The target is a DUF167 domain-containing protein.

Target sequence: MKKYRVTVRFSADGRLEVAGDEITVSIKSQPERGRANRELVRRLAEHFGVSEQDVRILSGLASRKKIVEVAA

Starting antibody Fv, with VH and VL each numbered sequentially: VH: EVQLVQSGAEVKKPGSSVKVSCKASGGTSSNFIASWVRQAPGQGLEWMGGINSFFGTTNYAQKFQGRVTITADESTSTAYMELSSLRSEDTAVYYCARRDIFKVETPETAKSWGQGTLVTVSS VL: NFMLTQPHSVSESPGKTVTISCTRSSGDIGYKFVYWYQQRPGSAPTTVIYRDDDRPSGVPDRFSGSIDSSSNSASLTISGLKTEDEADYYCQSADDSNYFPVFGGGTKLTVL

Structure prediction before any mutation:
């Protein structure tokens, strides 16, 4: 189980970078909280090869800067 | 820049086992997700299973549960797939596909496929 | 447990446009990313569409991907068909609760 400081960027460039405990990820969805957060969870789950239930946003639901937990 | 190189073709007898390797050349990445996909002659792509070397987890398609073992050696950046109790219908090209977790992901870099390994099962 | 259904074959003339469908039997197609692979005879598959509608570098812009929620399907569209586009095409998605890939049955594209 790992915790990450996630910075969301609203961009179509498809980039995702993990550097230590920090993640920068580009999200295409509108900043509407529910859609962007669901896309974020999809992107992180696919990137780490885990189920979406294993990706939890612990804080920052309405913020570009979040704490996210990833478990297997 | 990273290329996936699979081990060479094999001819096996029914009831035996085969172990296929998939190594990332030119890279030293230690954490990756690898999938094994096979294709019988004239048939489509069939997912067999995969390994996540970062979490140390494996998942197998139900059809292959009990016959397939997928492992990784992070020090050599190599994934392995072993299929036991071989039958003639296991004759196929076996592909690995993989993504490195700690490389920057873009549409161009997210998945790589190996060249394929022909396994022929005949008496 | 779900299936991705593709037409077995499609054909079209050079310069024309073809669309290959990929219909998901259960669960929402829009909840998981869809990938499209091209496989030429004797070769390993290569990715032509990544995450619904993105093109990797080196894939011509005449290849495009889309999602249609109303039909619960994904589509690969190839415009300006060339003879080198003749290949098998596979869609891929994932299970809703686990990250297990599921492939469509494949579509043979013939360019006449």
């Amino acid at each position: 189980m790992k915790k990450y400081r996630v910075t969301v960027r609203f961009s179509a460039d498809g980039r995702l970078e993990v550097a230590g405990d920090e993640i920068t990820v580009s999200i295409k969805s509108q900043p509407e909280r529910g859609r962007a957060n669901r896309e974020l969870v999809r992107r992180l789950a696919e990137h780490f090869g885990v189920s979406e239930q294993d990706v939890r946003i612990l804080s920052g639901l309405a913020s570009r800067k979040k704490i996210v937990e990833v478990a297997a | 820049e990273v290329q996936l190189v699979q081990s060479g073709a094999e001819v096996k007898k029914p009831g035996s086992s085969v172990k296929v390797s998939c190594k990332a050349s030119g890279g030293t990445s230690s954490n990756f997700i690898a999938s094994w996909v096979r294709q019988a002659p004239g048939q489509g792509l069939e997912w067999m299973g995969g390994i996540n070397s970062f979490f140390g987890t494996t998942n197998y398609a139900q059809k292959f549960q009990g016959r397939v073992t997928i492992t990784a050696d992070e020090s050599t950046s190599t994934a392995y797939m072993e299929l036991s109790s071989l039958r003639s219908e296991d004759t196929a090209v076996y592909y690995c596909a993989r993504r490195d977790i700690f490389k920057v992901e873009t549409p161009e870099t997210a998945k790589s496929w190996g060249q394929g390994t022909l396994v022929t099962v005949s008496s | 447990n779900f299936m991705l259904t593709q037409p077995h074959s499609v054909s079209e003339s050079p310069g024309k446009t073809v669309t290959i469908s990929c219909t998901r039997s259960s669960g929402d197609i829009g909840y998981k990313f869809v990938y499209w692979y091209q496989q030429r005879p004797g070769s390993a598959p290569t990715t032509v569409i990544y995450r619904d509608d993105d093109r990797p570098s080196g894939v011509p812009d005449r290849f495009s991907g889309s999602i249609d929620s109303s039909s619960n399907s994904a589509s690969l569209t190839i415009s300006g068909l060339k003879t080198e586009d003749e290949a098998d095409y596979y869609c891929q998605s994932a299970d809703d609760s686990n990250y297990f890939p599921v492939f469509g049955g494949g579509t043979k594209l013939t360019v006449l």

All structures and binding effects described here are computed predictions, not measurements.

## Mutant 1

VH Phe55 packs against target Phe48, Val50 and Val70 to Ala72. VH Arg99 hydrogen-bonds to the target backbone at Glu46 and His47, and VH Val104 touches target Glu17. What happens with VH F55Y, R99Y and V104F?

Result: The mutant is predicted to bind far worse, so the starting sequence remains the working design. The new side chains cannot be placed reliably. Crowding or loss of arginine's hydrogen bonds may be responsible.

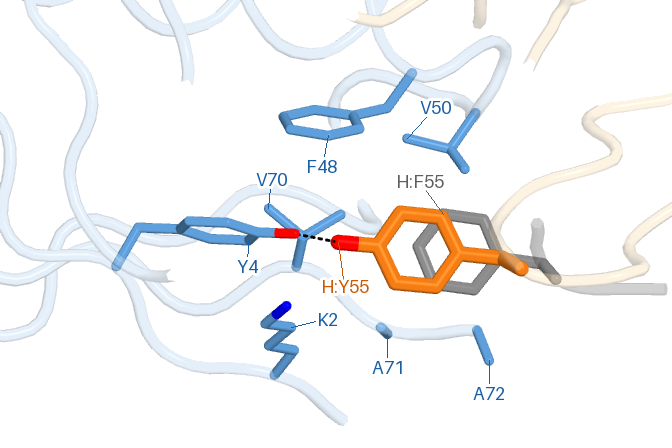
VH F55Y, with the old side chain gray, the new one orange, and target residues including Phe48, Val50 and Val70 blue. Dashes in these pictures mark polar contacts in a single prediction; some don't hold up in repeat predictions, and the text doesn't count them.

## Mutant 2

VH Phe54 rests against target Lys2 and Phe48, and VH Val104 against target Glu17. VH Glu105 pairs backbones with target Leu16 and hydrogen-bonds to target His47, but lies near the target's like-charged Glu46. How do VH F54Y, V104H and E105W fare?

Result: The set is computed to be strongly unfavorable, and no dependable binding geometry emerges. Tryptophan may disrupt glutamate's polar contacts, though the other mutations could contribute.

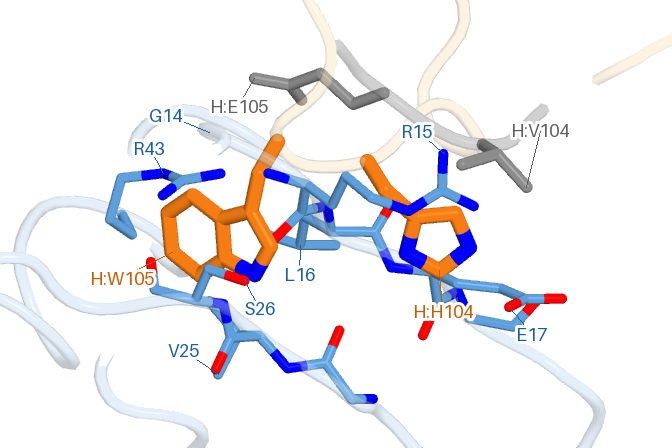
VH E105W and V104H, overlaid on the earlier pose near target Leu16, Glu17 and Arg43.

## Mutant 3

VH Val104 contacts target Glu17, while VL Tyr31 only grazes target Arg38, Arg42 and Glu52. What do VH V104T and VL Y31D do?

Result: This mutant is predicted to bind better and becomes the working design. VH Thr104 still touches target Glu17, the VL Asp31 backbone hydrogen-bonds to target Arg42, and VH Phe102 gains contact with target Phe48. Threonine may suit its polar neighbor, and aspartate the nearby arginines, but their effects cannot be separated.

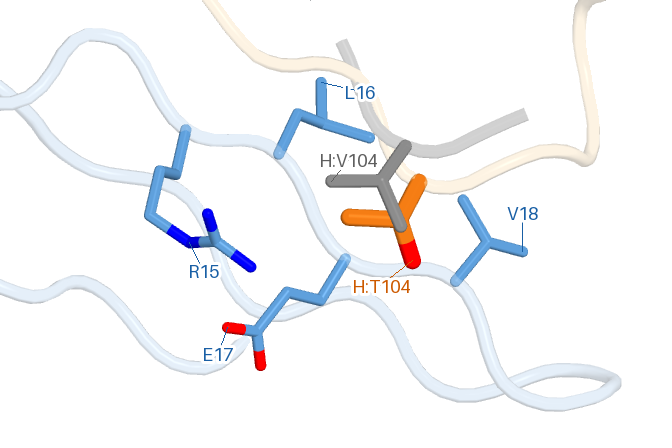
VH V104T beside target Arg15 to Val18.

## Mutant 4

The ring of VH Phe55 lies against target Phe48, Val50, Ala71 and Ala72. What follows from VH F55G?

Result: Predicted binding is far worse, with no reliable placement on the target. Glycine has no side chain to cover this hydrophobic patch, which suggests that the ring is an anchor.

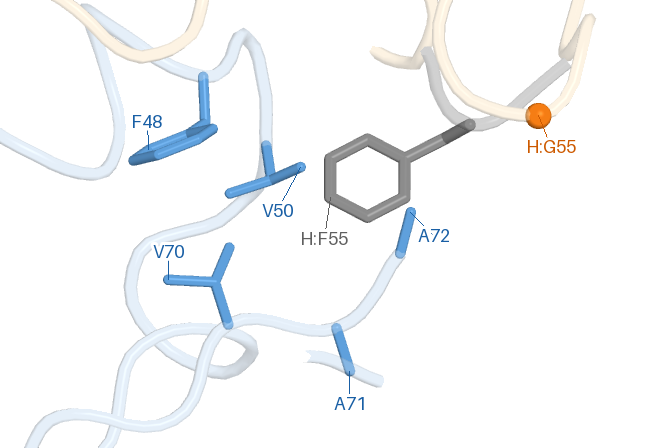
VH F55G, overlaid on the earlier pose near target Phe48, Val50 and Val70.

## Mutant 5

VL Phe33 lies along target Arg42, Arg43 and Glu46. Does adding a hydroxyl through VL F33Y matter?

Result: The mutation is computed to be favorable and is kept. Tyrosine touches the same residues, while VL Asp52 loses a salt bridge to target Arg42. The contacts do not explain the gain, although a more polar ring may suit this charged helix.

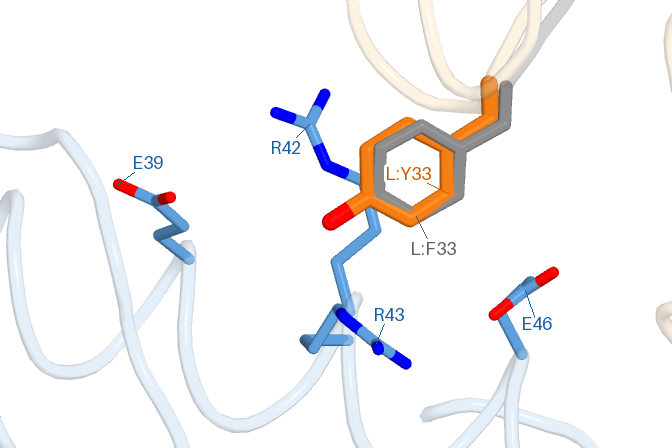
VL F33Y beside target Glu39, Arg42, Arg43 and Glu46.

## Mutant 6

VL Asp96 just brushes target Ser51. What is the effect of VL D96G?

Result: Predicted binding is about the same, and the mutation is not kept. Glycine makes no lasting contact, while VL Asn98 now touches target Glu46. The aspartate probably contributes little.

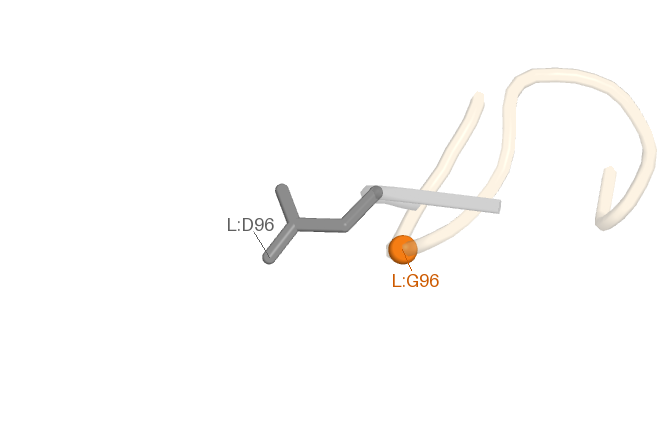
VL D96G, with no target residue close enough to draw.

## Mutant 7

VH Thr104 sits against target Glu17, and VH Thr106 against target Arg15. How do the longer side chains of VH T104L and T106Q fare?

Result: The pair is computed to be unfavorable and is dropped. Leucine touches target Arg15 and Glu17, and glutamine hydrogen-bonds to that arginine, but VH Phe102 loses contact with target Phe48. The new contacts may come at the expense of the loop's hydrophobic packing.

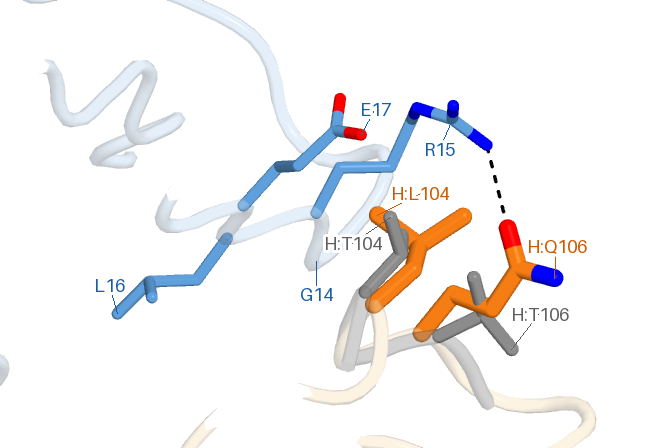
VH T104L and T106Q beside target Gly14 to Glu17.

## Mutant 8

VH Phe55 covers the patch around target Phe48. VH Ile101 also touches that residue, and its backbone hydrogen-bonds to target His47. VL Tyr33 lines target Arg42, Arg43 and Glu46. What comes of VH F55Y and I101F with VL Y33Q?

Result: The mutant is predicted to bind far worse, and its contacts are uncertain. It shares VH F55Y with mutant 1, so a hydroxyl may be unwelcome on the hydrophobic patch, but neither mutant isolates it.

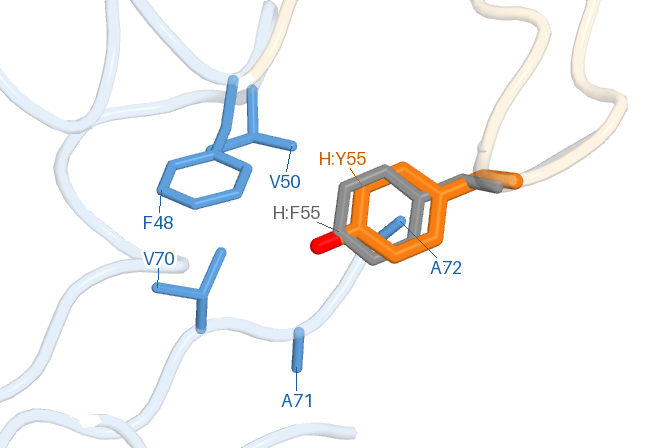
VH F55Y, overlaid on the earlier pose near target Phe48, Val50 and Ala72.

## Mutant 9

VH Phe54 contacts target Lys2 and Phe48. VL Asn98 hydrogen-bonds to the backbone of target Val50, a residue that VL Tyr99 also touches. What happens with VH F54W plus VL N98M and Y99R?

Result: Binding is predicted to be worse. Methionine packs against target Glu46 and Val50 without the hydrogen bond, tryptophan only skims target Tyr4, and arginine finds no steady partner. VH Phe55 also loses target Val70. Poorer aromatic packing is a plausible cause.

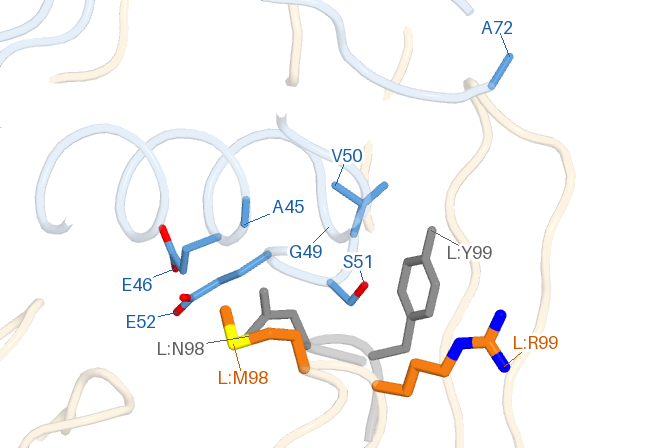
VL N98M and Y99R near target Glu46, Val50 and Ser51.

## Mutant 10

VL Lys32 forms a salt bridge with target Glu52. What does reversing its charge with VL K32E do?

Result: This single mutation is computed to be highly unfavorable, leaving no trustworthy model of the complex. It probably turns an attraction into repulsion between carboxylates.

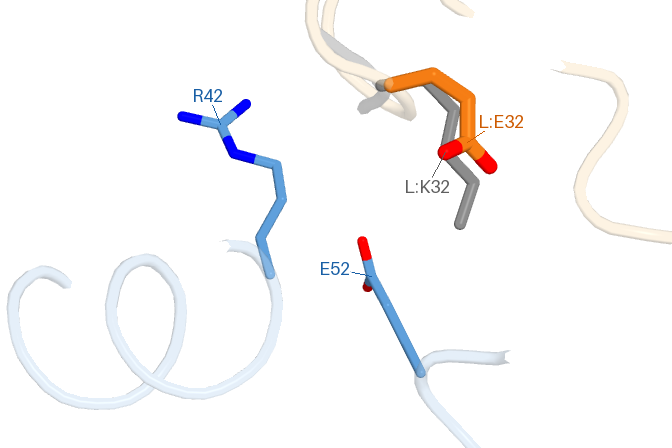
VL K32E, overlaid on the earlier pose near target Arg42 and Glu52.

## Mutant 11

VH Phe54 meets target Lys2 and Phe48, VH Arg99 bonds to the target backbone at Glu46 and His47, and VL Asp52 scarcely reaches target Arg42. How do VH F54W and R99L fare with VL D52T?

Result: The mutant is predicted to bind far worse and cannot be positioned with confidence. Leucine's side chain cannot donate arginine's hydrogen bonds, and tryptophan may fit poorly, as mutant 9 suggests.

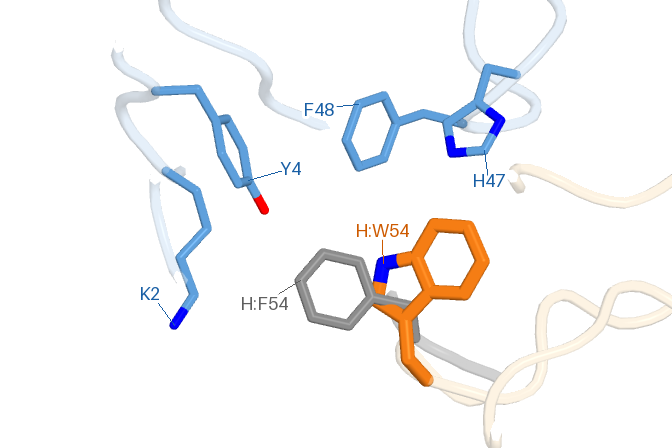
VH F54W, overlaid on the earlier pose near target Lys2, Tyr4 and Phe48.

## Mutant 12

VH Phe54 leans on target Lys2 and Phe48, while VL Ser97 shares a backbone hydrogen bond with target Ser51. What follows from VH F54T and VL S97R?

Result: Together they are computed to be strongly unfavorable. Threonine has no stable contact, and arginine only grazes target Ser51. VH Phe102 picks up target Tyr4, but VH Phe55 loses target Val70. Losing both the ring and the backbone bond likely outweighs the added contact.

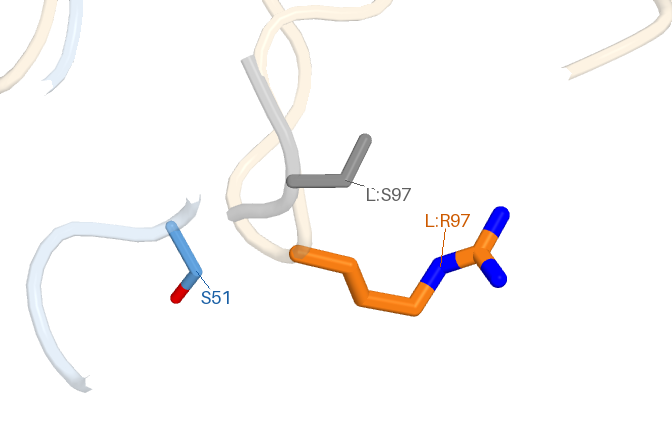
VL S97R beside target Ser51.

## Mutant 13

VH Ile101 contacts target His47 and Phe48. VL Asp31 now only brushes target Arg42 and Glu52, and VL Tyr33 lines target Arg42, Arg43 and Glu46. What if VH I101L accompanies the reversions VL D31Y and Y33F?

Result: Predicted binding is far worse, with no reliable structure to inspect. Undoing the earlier VL mutations may be costly, and leucine's own effect cannot be read from this combination.

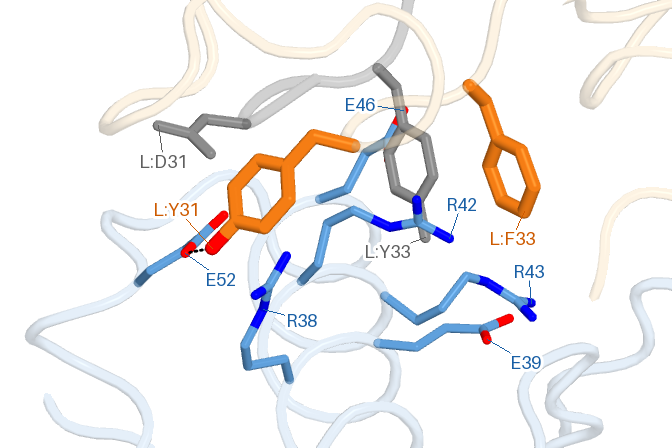
VL Y33F and D31Y near target Arg38, Arg42, Arg43 and Glu46.

## Mutant 14

VL Asp54 makes a salt bridge with target Lys28, and VL Asn98 hydrogen-bonds to the backbone of target Val50. What do VL D54Y and N98T change?

Result: The pair is computed to be roughly neutral, so the working design stands. Tyrosine hydrogen-bonds to the backbone of target Ala12 and covers target Asp13, Gly14 and Lys28, while threonine has no steady partner. VH Phe102 gains target Tyr4 and VL Tyr99 gains target Ser51 and Glu52, but VH Ile33 loses target Phe48. Gains and losses appear to cancel.

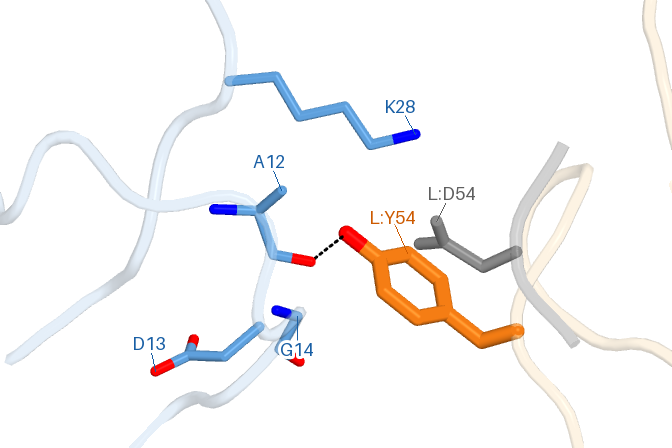
VL D54Y beside target Ala12, Asp13, Gly14 and Lys28.

## Mutant 15

VH Ile101 packs against target Phe48 and bonds through its backbone to target His47. VL Asp54 and Asn98 still engage target Lys28 and Val50, respectively. What happens when VH I101L joins VL D54Y and N98T?

Result: The mutant is predicted to bind better, and all three mutations enter the working design. Leucine keeps the packing on target Phe48 but loses the backbone bond, and the VL residues behave much as in mutant 14. Only leucine distinguishes the two mutants, so it earns the credit in this background. Its different branching may fit better, though the contacts do not show why.

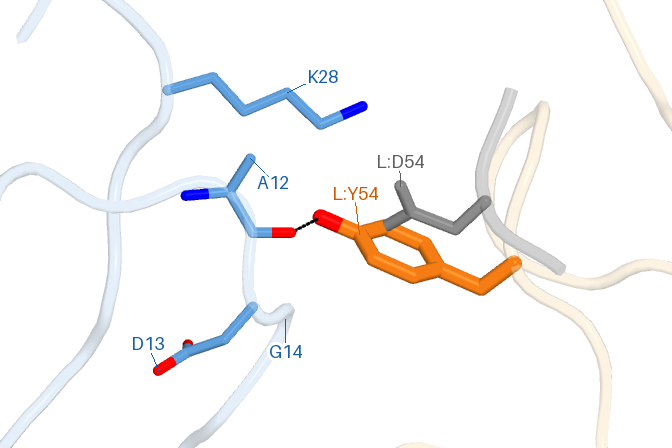
VL D54Y with target Ala12 to Gly14 and Lys28.

## Mutant 16

VH Arg99 bonds to the target backbone at Glu46 and His47. VH Phe102 touches target Tyr4, Val18 and Phe48, and VL Tyr99 touches target Ser51 and Glu52. How do VH R99K and F102P fare with VL Y99I?

Result: The combination is computed to be favorable and is carried forward. Lysine preserves the backbone bonds, proline only skims target Val18, His47 and Phe48, and isoleucine retains target Ser51. The VL Ser97 backbone gains a hydrogen bond to that serine. Meanwhile, VH Thr106 loses target Arg15, and VL Arg51 loses its salt bridge to target Glu46. These contacts do not readily explain the gain; proline may stiffen the loop in a useful shape.

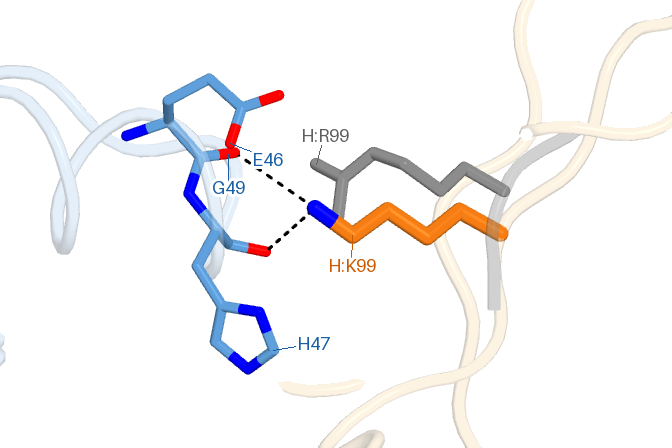
VH R99K beside target Glu46, His47 and Gly49.

## Mutant 17

VH Glu105 hydrogen-bonds to target Leu16 and His47 and forms a salt bridge with target Arg43. VL Asp31 grazes target Arg42 and Glu52, and VL Tyr33 lines target Arg42, Arg43 and Glu46. What comes of VH E105G with VL D31S and Y33R?

Result: The mutant is predicted to bind far worse, and its position on the target is unresolved. The mutations remove negative charge and add positive charge near the target's arginines, which probably causes repulsion.

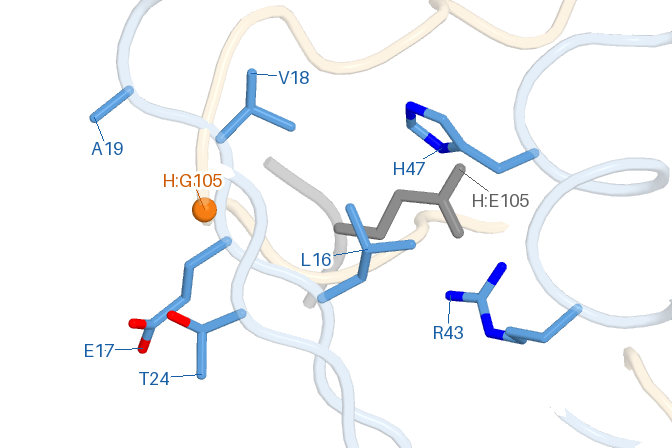
VH E105G, overlaid on the earlier pose near target Leu16, Arg43 and His47.

## What the predictions favor

Mutant 16 is the best design and is predicted to bind far better than the start. It carries VH R99K, I101L, F102P and V104T, with VL Y31D, F33Y, D54Y, N98T and Y99I.

Final sequence: VH: EVQLVQSGAEVKKPGSSVKVSCKASGGTSSNFIASWVRQAPGQGLEWMGGINSFFGTTNYAQKFQGRVTITADESTSTAYMELSSLRSEDTAVYYCARKDLPKTETPETAKSWGQGTLVTVSS VL: NFMLTQPHSVSESPGKTVTISCTRSSGDIGDKYVYWYQQRPGSAPTTVIYRDDYRPSGVPDRFSGSIDSSSNSASLTISGLKTEDEADYYCQSADDSTIFPVFGGGTKLTVL

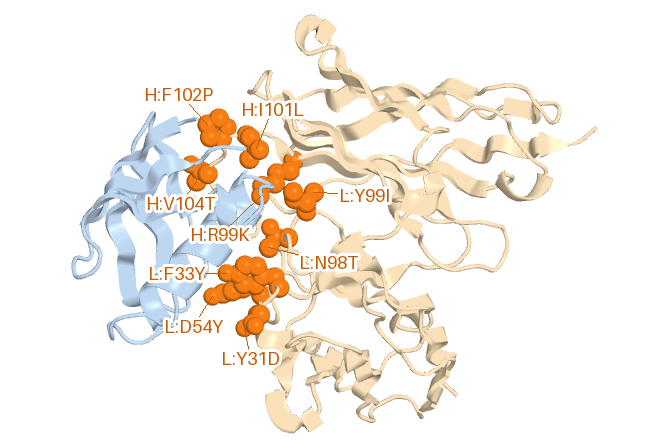
The final complex, with the target pale blue, the binder pale orange, and side chains that differ from the start as orange spheres.

The predictions favor hydrophobic cover around target Phe48 and Val50, supplied by phenylalanines at VH 54 and 55 and leucine at VH 101. Beside this patch, they favor lysine or arginine at VH 99 to donate hydrogen bonds to the target backbone at Glu46 and His47.

On the charged surface, the preferred arrangement pairs VL Lys32 with target Glu52, VH Glu105 with target Arg43 and His47, and VL Tyr33 with target Arg42, Arg43 and Glu46. Small polar residues at VH 104 and VL 31, and proline at VH 102, are supported only in combinations.

The clearest things to avoid are stripping the ring from VH 55 and reversing the charge at VL 32. Every mutant that replaces VH Phe54 or Glu105, removes the charge at VH 99, or enlarges VH 104 is also predicted to bind worse, although each carries other mutations too.